A binder for this site has to cover a greasy patch while satisfying the charged side chains and exposed backbone around it. The target is a DNA-binding transcriptional regulator from Pseudomonadota, and the binder is a 63-residue minibinder.

Target sequence: MRLTDFSDYSLRVLLYAAARDGQLITIEETSKVYGISRAHLMKVANQLTRAGFLRAVRGRSGGLTLAKTPAQIRLGDVLRTTEPDFALVECFRSDNRCLITPRCRLRGALKEALAAFAGTLDRYTLADLLLRPEDFGIQPAA

Starting binder: MNEFLDFLNEKDKEKFLEALKERYGDEDIGFSDLSEGEFYDVFFFALSPDDIDEYFDLIEENQ

Computed backbone of the complex, before any changes:
Amino acid sequence: MRLTDFSDYSLRVLLYAAARDGQLITIEETSKVYGISRAHLMKVANQLTRAGFLRAVRGRSGGLTLAKTPAQIRLGDVLRTTEPDFALVECFRSDNRCLITPRCRLRGALKEALAAFAGTLDRYTLADLLLRPEDFGIQPAA
Amino acid sequence: MNEFLDFLNEKDKEKFLEALKERYGDEDIGFSDLSEGEFYDVFFFALSPDDIDEYFDLIEENQ
């Protein structure tokens, strides 16, 4: 199983914002740090802001920062927001057209496995994974 | 040319230009003065989250 690019980028944005310790970050700055396209980062930032993980600050020198402390951000909650695979095999969808769904026990097994995966991640917060600016190649002022 | 710029309606272009001037403090700055990165940082703050999602949907529908 592989996390989507969207989920991966979401976790990276949150880790970067946390390492900046309340200093505002920008989409362009984050794109340069990770080598991720600006359009993808805008979509990620938009979703994380809607979900209450990021807060946008307008105006001169505006940017993004965490809307919650790192200790308040559980990895399981982030992935429930960002990971469509929790719901997106054809037989999980309300519009499911898979002809074998009535006879297939696979859906139940996959739901159980996904619940176990999410439950594991619920034991971790962003604070447990916190990095420093130096880990991103940012030099301290002093 | 930025793909979102091709889809902006006139009302949203006005919102974009207002946000651009606010961000840089320059009343004469326009679309042609921005790098690609600067565009996305202005675009993000110019529109609501719902409007941004709608533009992503429009781009997908026209692929």

The target's hydrophobic patch includes I27, M42, A45 and L64. Nearby lie the positive R38, K43 and R50, the negative E28, the polar N46, and a glycine-rich loop running from R58 to G62. The starting binder meets this surface mainly with its third and fourth helices, and its second helix reaches the loop. All structures and effects here come from a prediction model, not from measurement, and real binding may differ.

## E22L

With E22L, predicted binding drops. Glutamate and leucine both rest against the target's G59 from the binder's second helix, so the contacts do not explain the loss. A negative charge may simply suit this loop, with its R58 and R60, better than a hydrocarbon does.

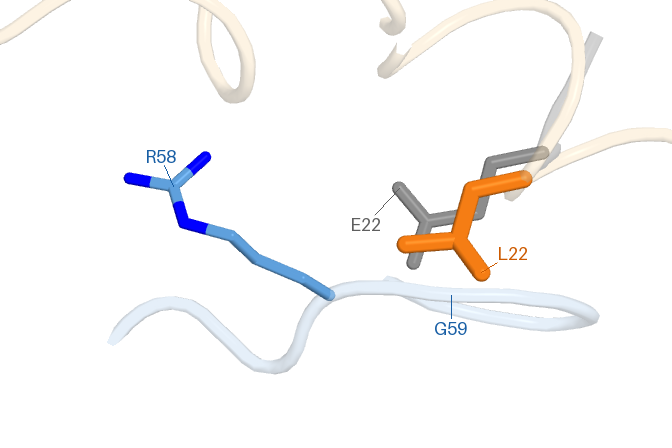
E22L beside target R58 and G59, with the old side chain in gray, the new one in orange and target residues in blue. Dashes in these pictures mark polar contacts in a single prediction; the text goes by what most predictions agree on, which may be fewer bonds.

## R23Y and P49H

Carrying R23Y and P49H, the binder is predicted to bind less well than the current lead. Its R23 had hydrogen-bonded to the backbone of target G62, while P49, in the fourth helix, met target N46 and R50. The mutant cannot be placed reliably on the target, and this pair alone cannot show which mutation is responsible.

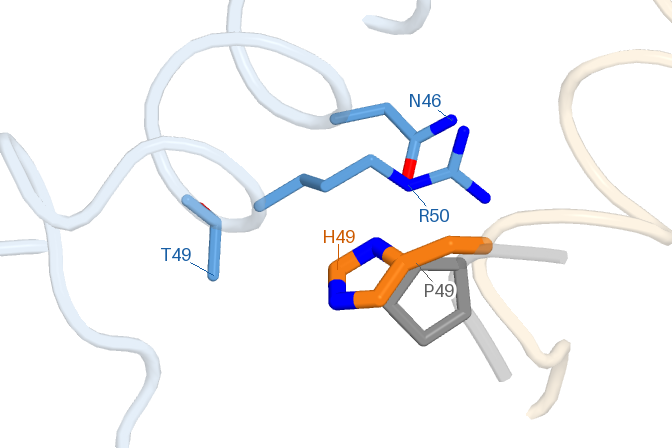
P49H with target N46, T49 and R50.

## R23H

Were the binder to take on R23H, the expected result would be a loss of binding. Again the modelled complex is uncertain. Histidine is shorter than arginine and mostly uncharged, so it probably cannot reproduce the hydrogen bond to the target's G62 backbone.

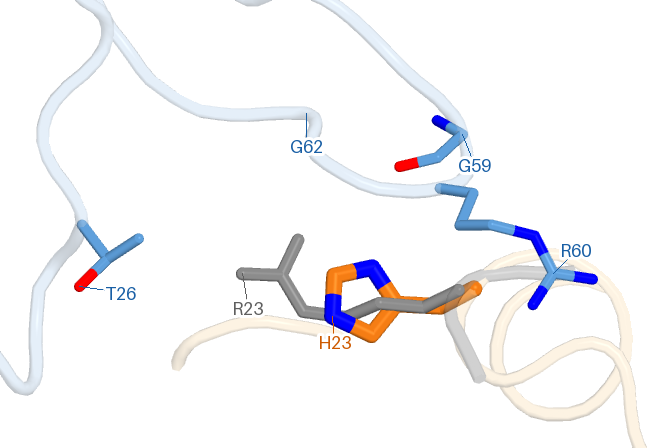
R23H near target T26, G59, R60 and G62.

## A46W and I52V

The A46W, I52V form grips the target far less tightly in the model. Binder A46, in the third helix, only grazed target R58, and I52, in the fourth, lay against target N46. No dependable arrangement emerges for the mutant. Tryptophan may crowd the interface or valine may leave a gap, but the effects cannot be separated.

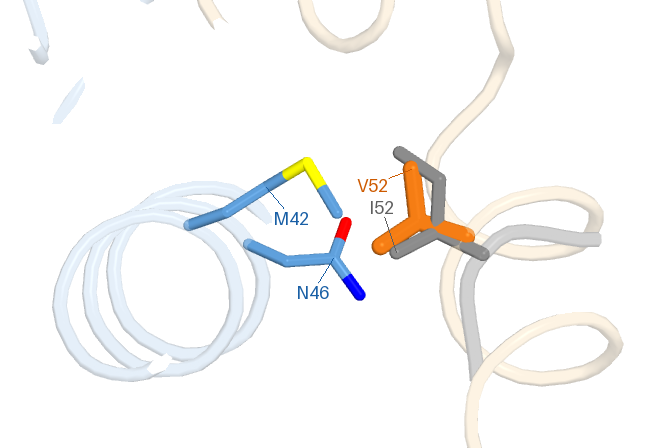
I52V with target M42 and N46.

## F43L and F44I

With F43L and F44I, computed binding rises sharply, and this mutant becomes the current lead. Both positions face the hydrophobic patch from the third helix. L43 keeps phenylalanine's contact with target M42, while I44 retains M42, A45, N46 and L64 but lets go of I27.

The binder's neighboring residues adjust: Y40 now reaches target I27 and I52 reaches M42, while F4 leaves M42 and F45 leaves A56 and V57. Smaller aliphatic side chains may let the helix settle better than the rings did, though neither mutation can be credited alone.

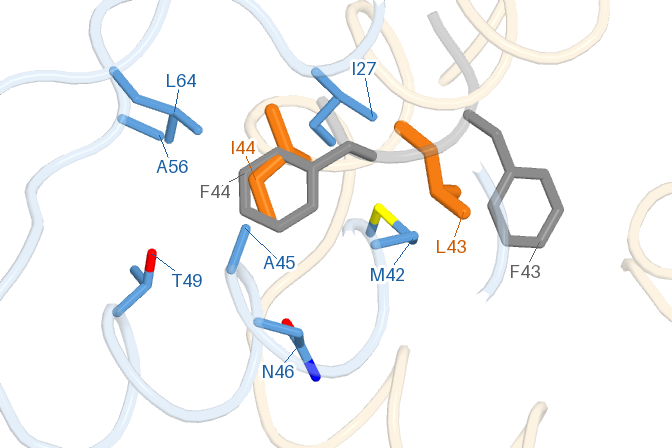
F43L and F44I among target I27, M42, A45, N46, T49, A56 and L64.

## E36K

Carrying E36K, the binder is impaired in predicted binding relative to the current lead. Glutamate, in the third helix, lies against target R38, whereas lysine hardly reaches it. Repulsion between the positive side chains is a likely cause.

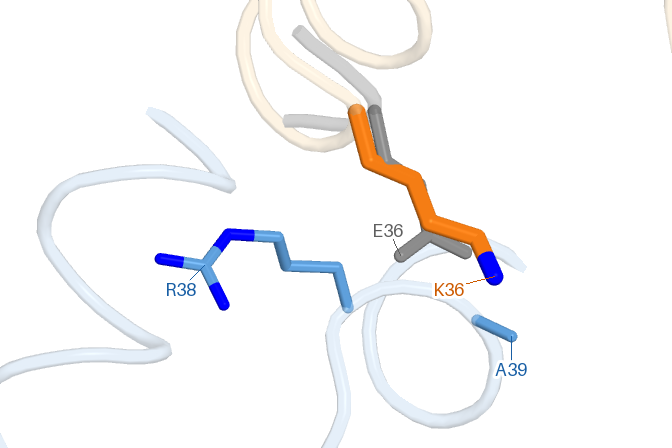
E36K with target R38 and A39.

## E60M

Were the binder to take on E60M, the model would expect essentially no change in binding. In the current lead, E60 of the fourth helix forms a salt bridge with target K43, which methionine only brushes. The bridge seems to be worth little, perhaps because water competes for both charges.

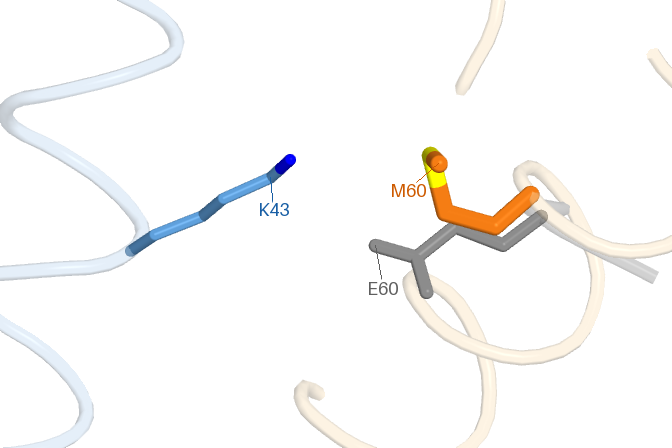
E60M beside target K43.

## E38P

The E38P form is predicted to grip the target about as tightly. The binder's glutamate has only a glancing contact with target E28, and proline sits more closely against it. Proline is often tolerated near the start of a helix, as here in the third, but the closer fit brings no evident gain.

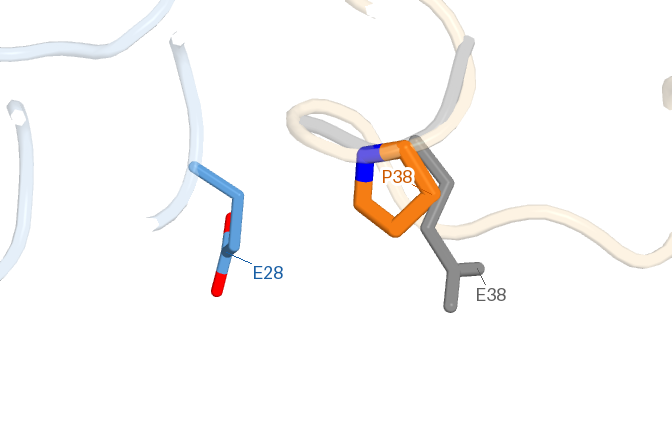
E38P beside target E28.

## I44R

With I44R, modelled binding drops steeply. Arginine still touches target M42 and L64 and hydrogen-bonds to the G63 backbone, but it gives up A45 and N46, and binder L43 loses M42. Even a further hydrogen bond, from binder S35 to target E28, does not compensate. Burying a charge in the greasy patch probably costs more than these bonds return.

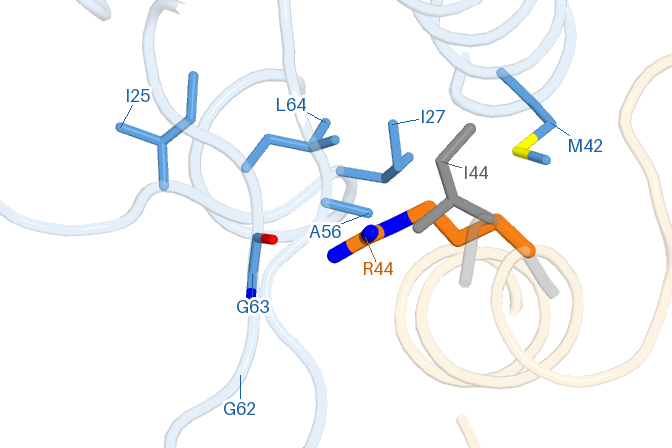
I44R among target I25, I27, M42, A56, G62, G63 and L64.

## Y40M

Carrying Y40M, the binder is greatly weakened in the prediction. From the third helix, tyrosine spans target I27, R38, A39 and M42, while methionine keeps only I27 and M42. Binder F45 gains contacts elsewhere without rescuing the mutant. The broad ring appears to cover this surface in a way a thin, flexible chain cannot.

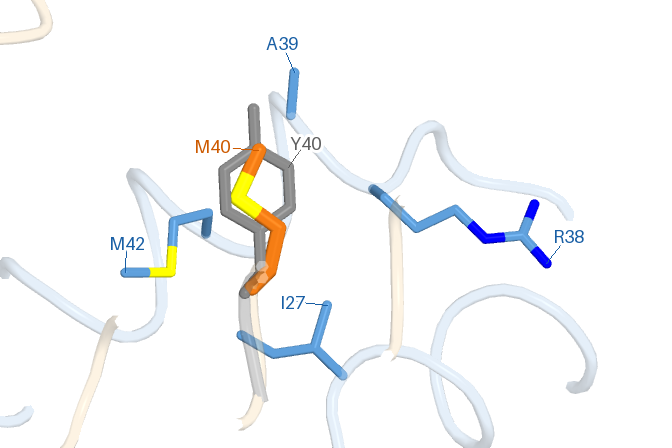
Y40M with target I27, R38, A39 and M42.

## E22R and I52L

Were the binder to take on E22R and I52L, it would be expected to lose binding. In the current lead, E22 forms a salt bridge with target R58, touches G59 and shares a backbone hydrogen bond with R60. Arginine loses these and brings its positive charge close to R58. Since L52 preserves the contacts with target M42 and N46, the charge reversal is the likelier cause, although it is not isolated.

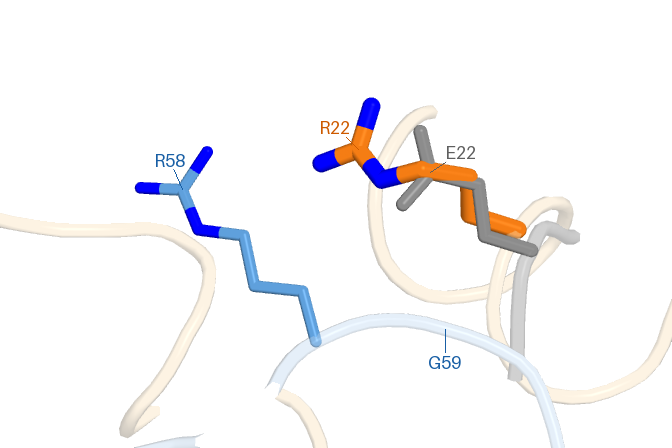
E22R beside target R58 and G59.

## E22R and F56L

The E22R, F56L form grips the target much less tightly, as modelled. R22 again confronts target R58. L56, in the fourth helix, still meets target M42 and K43, but binder I44 loses A45 and N46, and I52 also loses N46. The deeper drop than in the previous mutant suggests that the ring at 56 helps seat the helices, though F56L is not tested alone.

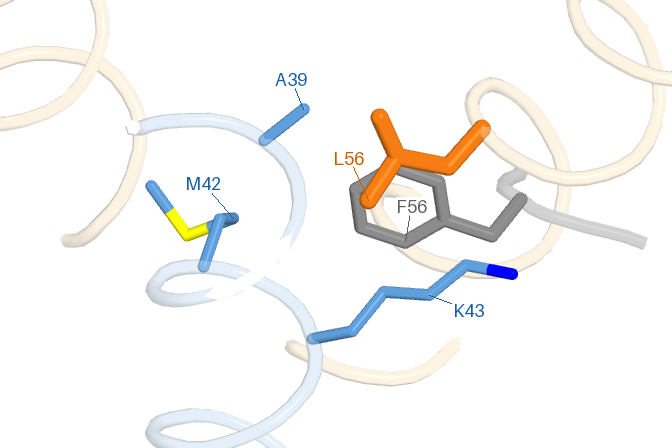
F56L with target A39, M42 and K43.

## F45H

With F45H, predicted binding holds roughly steady. Histidine keeps this third-helix position's contact and backbone hydrogen bond with target R58, and adds A56, V57 and G63. Either ring seems adequate, perhaps because the hydrogen bond uses the binder's main chain. Touching more residues is not necessarily an improvement.

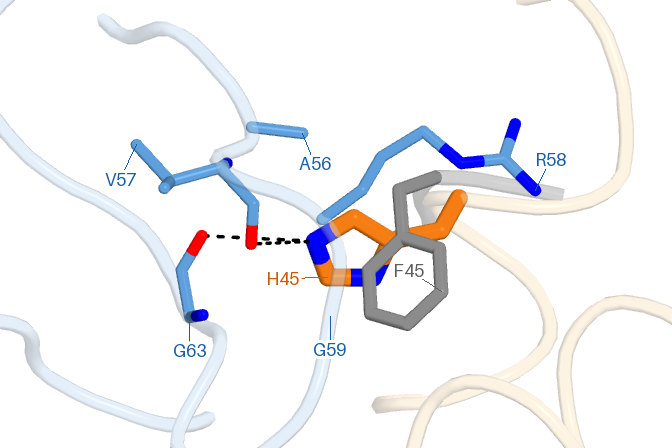
F45H along target A56, V57, R58, G59 and G63.

## D41H

Carrying D41H, the binder fares far worse than the current lead in computed binding. Aspartate, in the third helix, tucks against target T26 and I27 and hydrogen-bonds to the backbone of I27 and E28. With histidine, the model finds no trustworthy fit. A small carboxylate suits the exposed amides at the start of a target helix, and a bulkier ring probably cannot cap them as well.

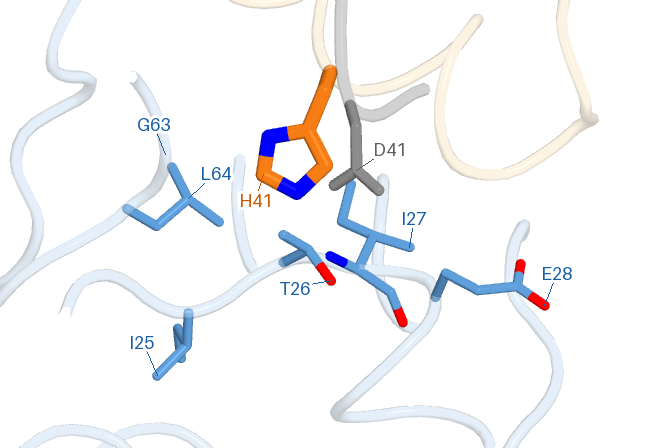
D41H near target I25, T26, I27, E28, G63 and L64.

## E60H

Were the binder to take on E60H, its predicted binding would hardly change. The salt bridge to target K43 disappears, and histidine makes no lasting contact. As with methionine, this suggests that the bridge is dispensable.

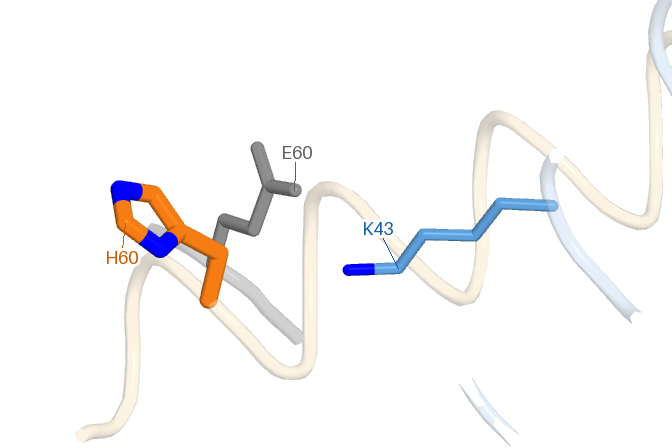
E60H beside target K43.

## P49H

The P49H form grips the target more tightly in the model and becomes the current lead. Proline offered a backbone hydrogen bond to target N46 and a contact with R50. Histidine keeps both, adds a backbone hydrogen bond to R50, hydrogen-bonds to N46 and T49 through its side chain, and rests against T49. These polar links plausibly explain the gain, even though binder I44 slips away from target L64.

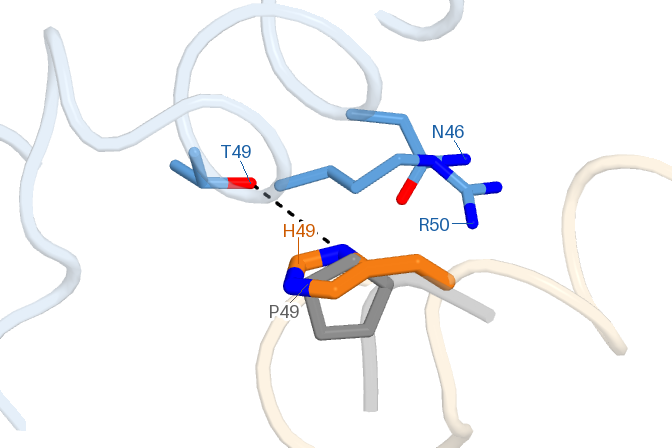
P49H with target N46, T49 and R50.

## R23Y

With R23Y, predicted binding drops heavily. The hydrogen bond from binder R23 to target G62 is gone, and the mutant's position on the target is uncertain. Like histidine, tyrosine seems unable to replace a long, positive hydrogen-bond donor. R23Y therefore probably caused the earlier loss when paired with P49H, although that was on a different lead.

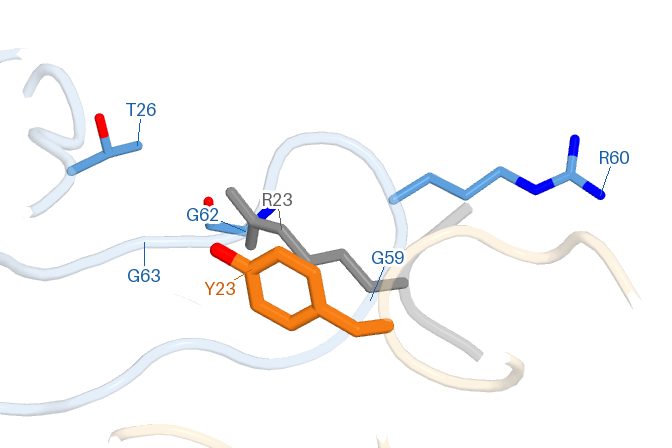
R23Y laid onto the earlier design's pose, near target T26, G59, R60, G62 and G63.

## What the target wants

The best design carries F43L, F44I and P49H. Its interface is confidently modelled, and it is predicted to bind far better than the start.

Final binder: MNEFLDFLNEKDKEKFLEALKERYGDEDIGFSDLSEGEFYDVLIFALSHDDIDEYFDLIEENQ

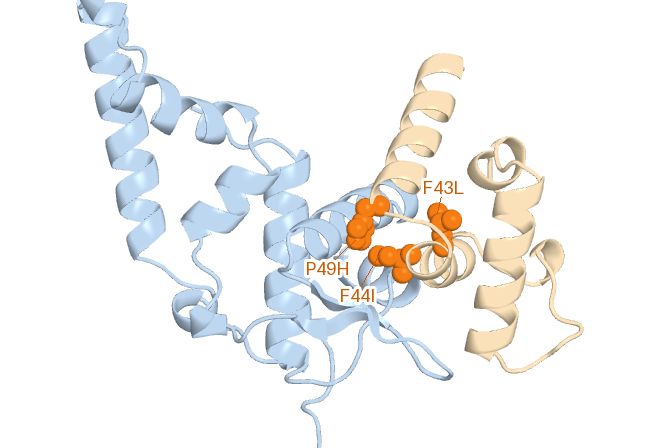
The final complex, with the target in pale blue, the binder in pale orange and the side chains that differ from the start as orange spheres.

Over the target's hydrophobic patch, the predictions favor leucine and isoleucine together at binder positions 43 and 44, flanked by tyrosine at 40 and probably phenylalanine at 56. Around it, they favor closely matched polar groups on the binder: D41 for the backbone of target I27 and E28, R23 for that of G62, and H49 for N46 and T49. Acidic residues at binder 22 and 36 suit target R58 and R38. Binder D50 and D53 also pair with target R50, but their worth is untested. Binder positions 38, 45 and 60 tolerate the substitutions tried.

The predictions argue against a charge at binder 44, positive side chains facing the target's arginines, rings in place of R23 or D41, and trading the ring of Y40 for a slender chain.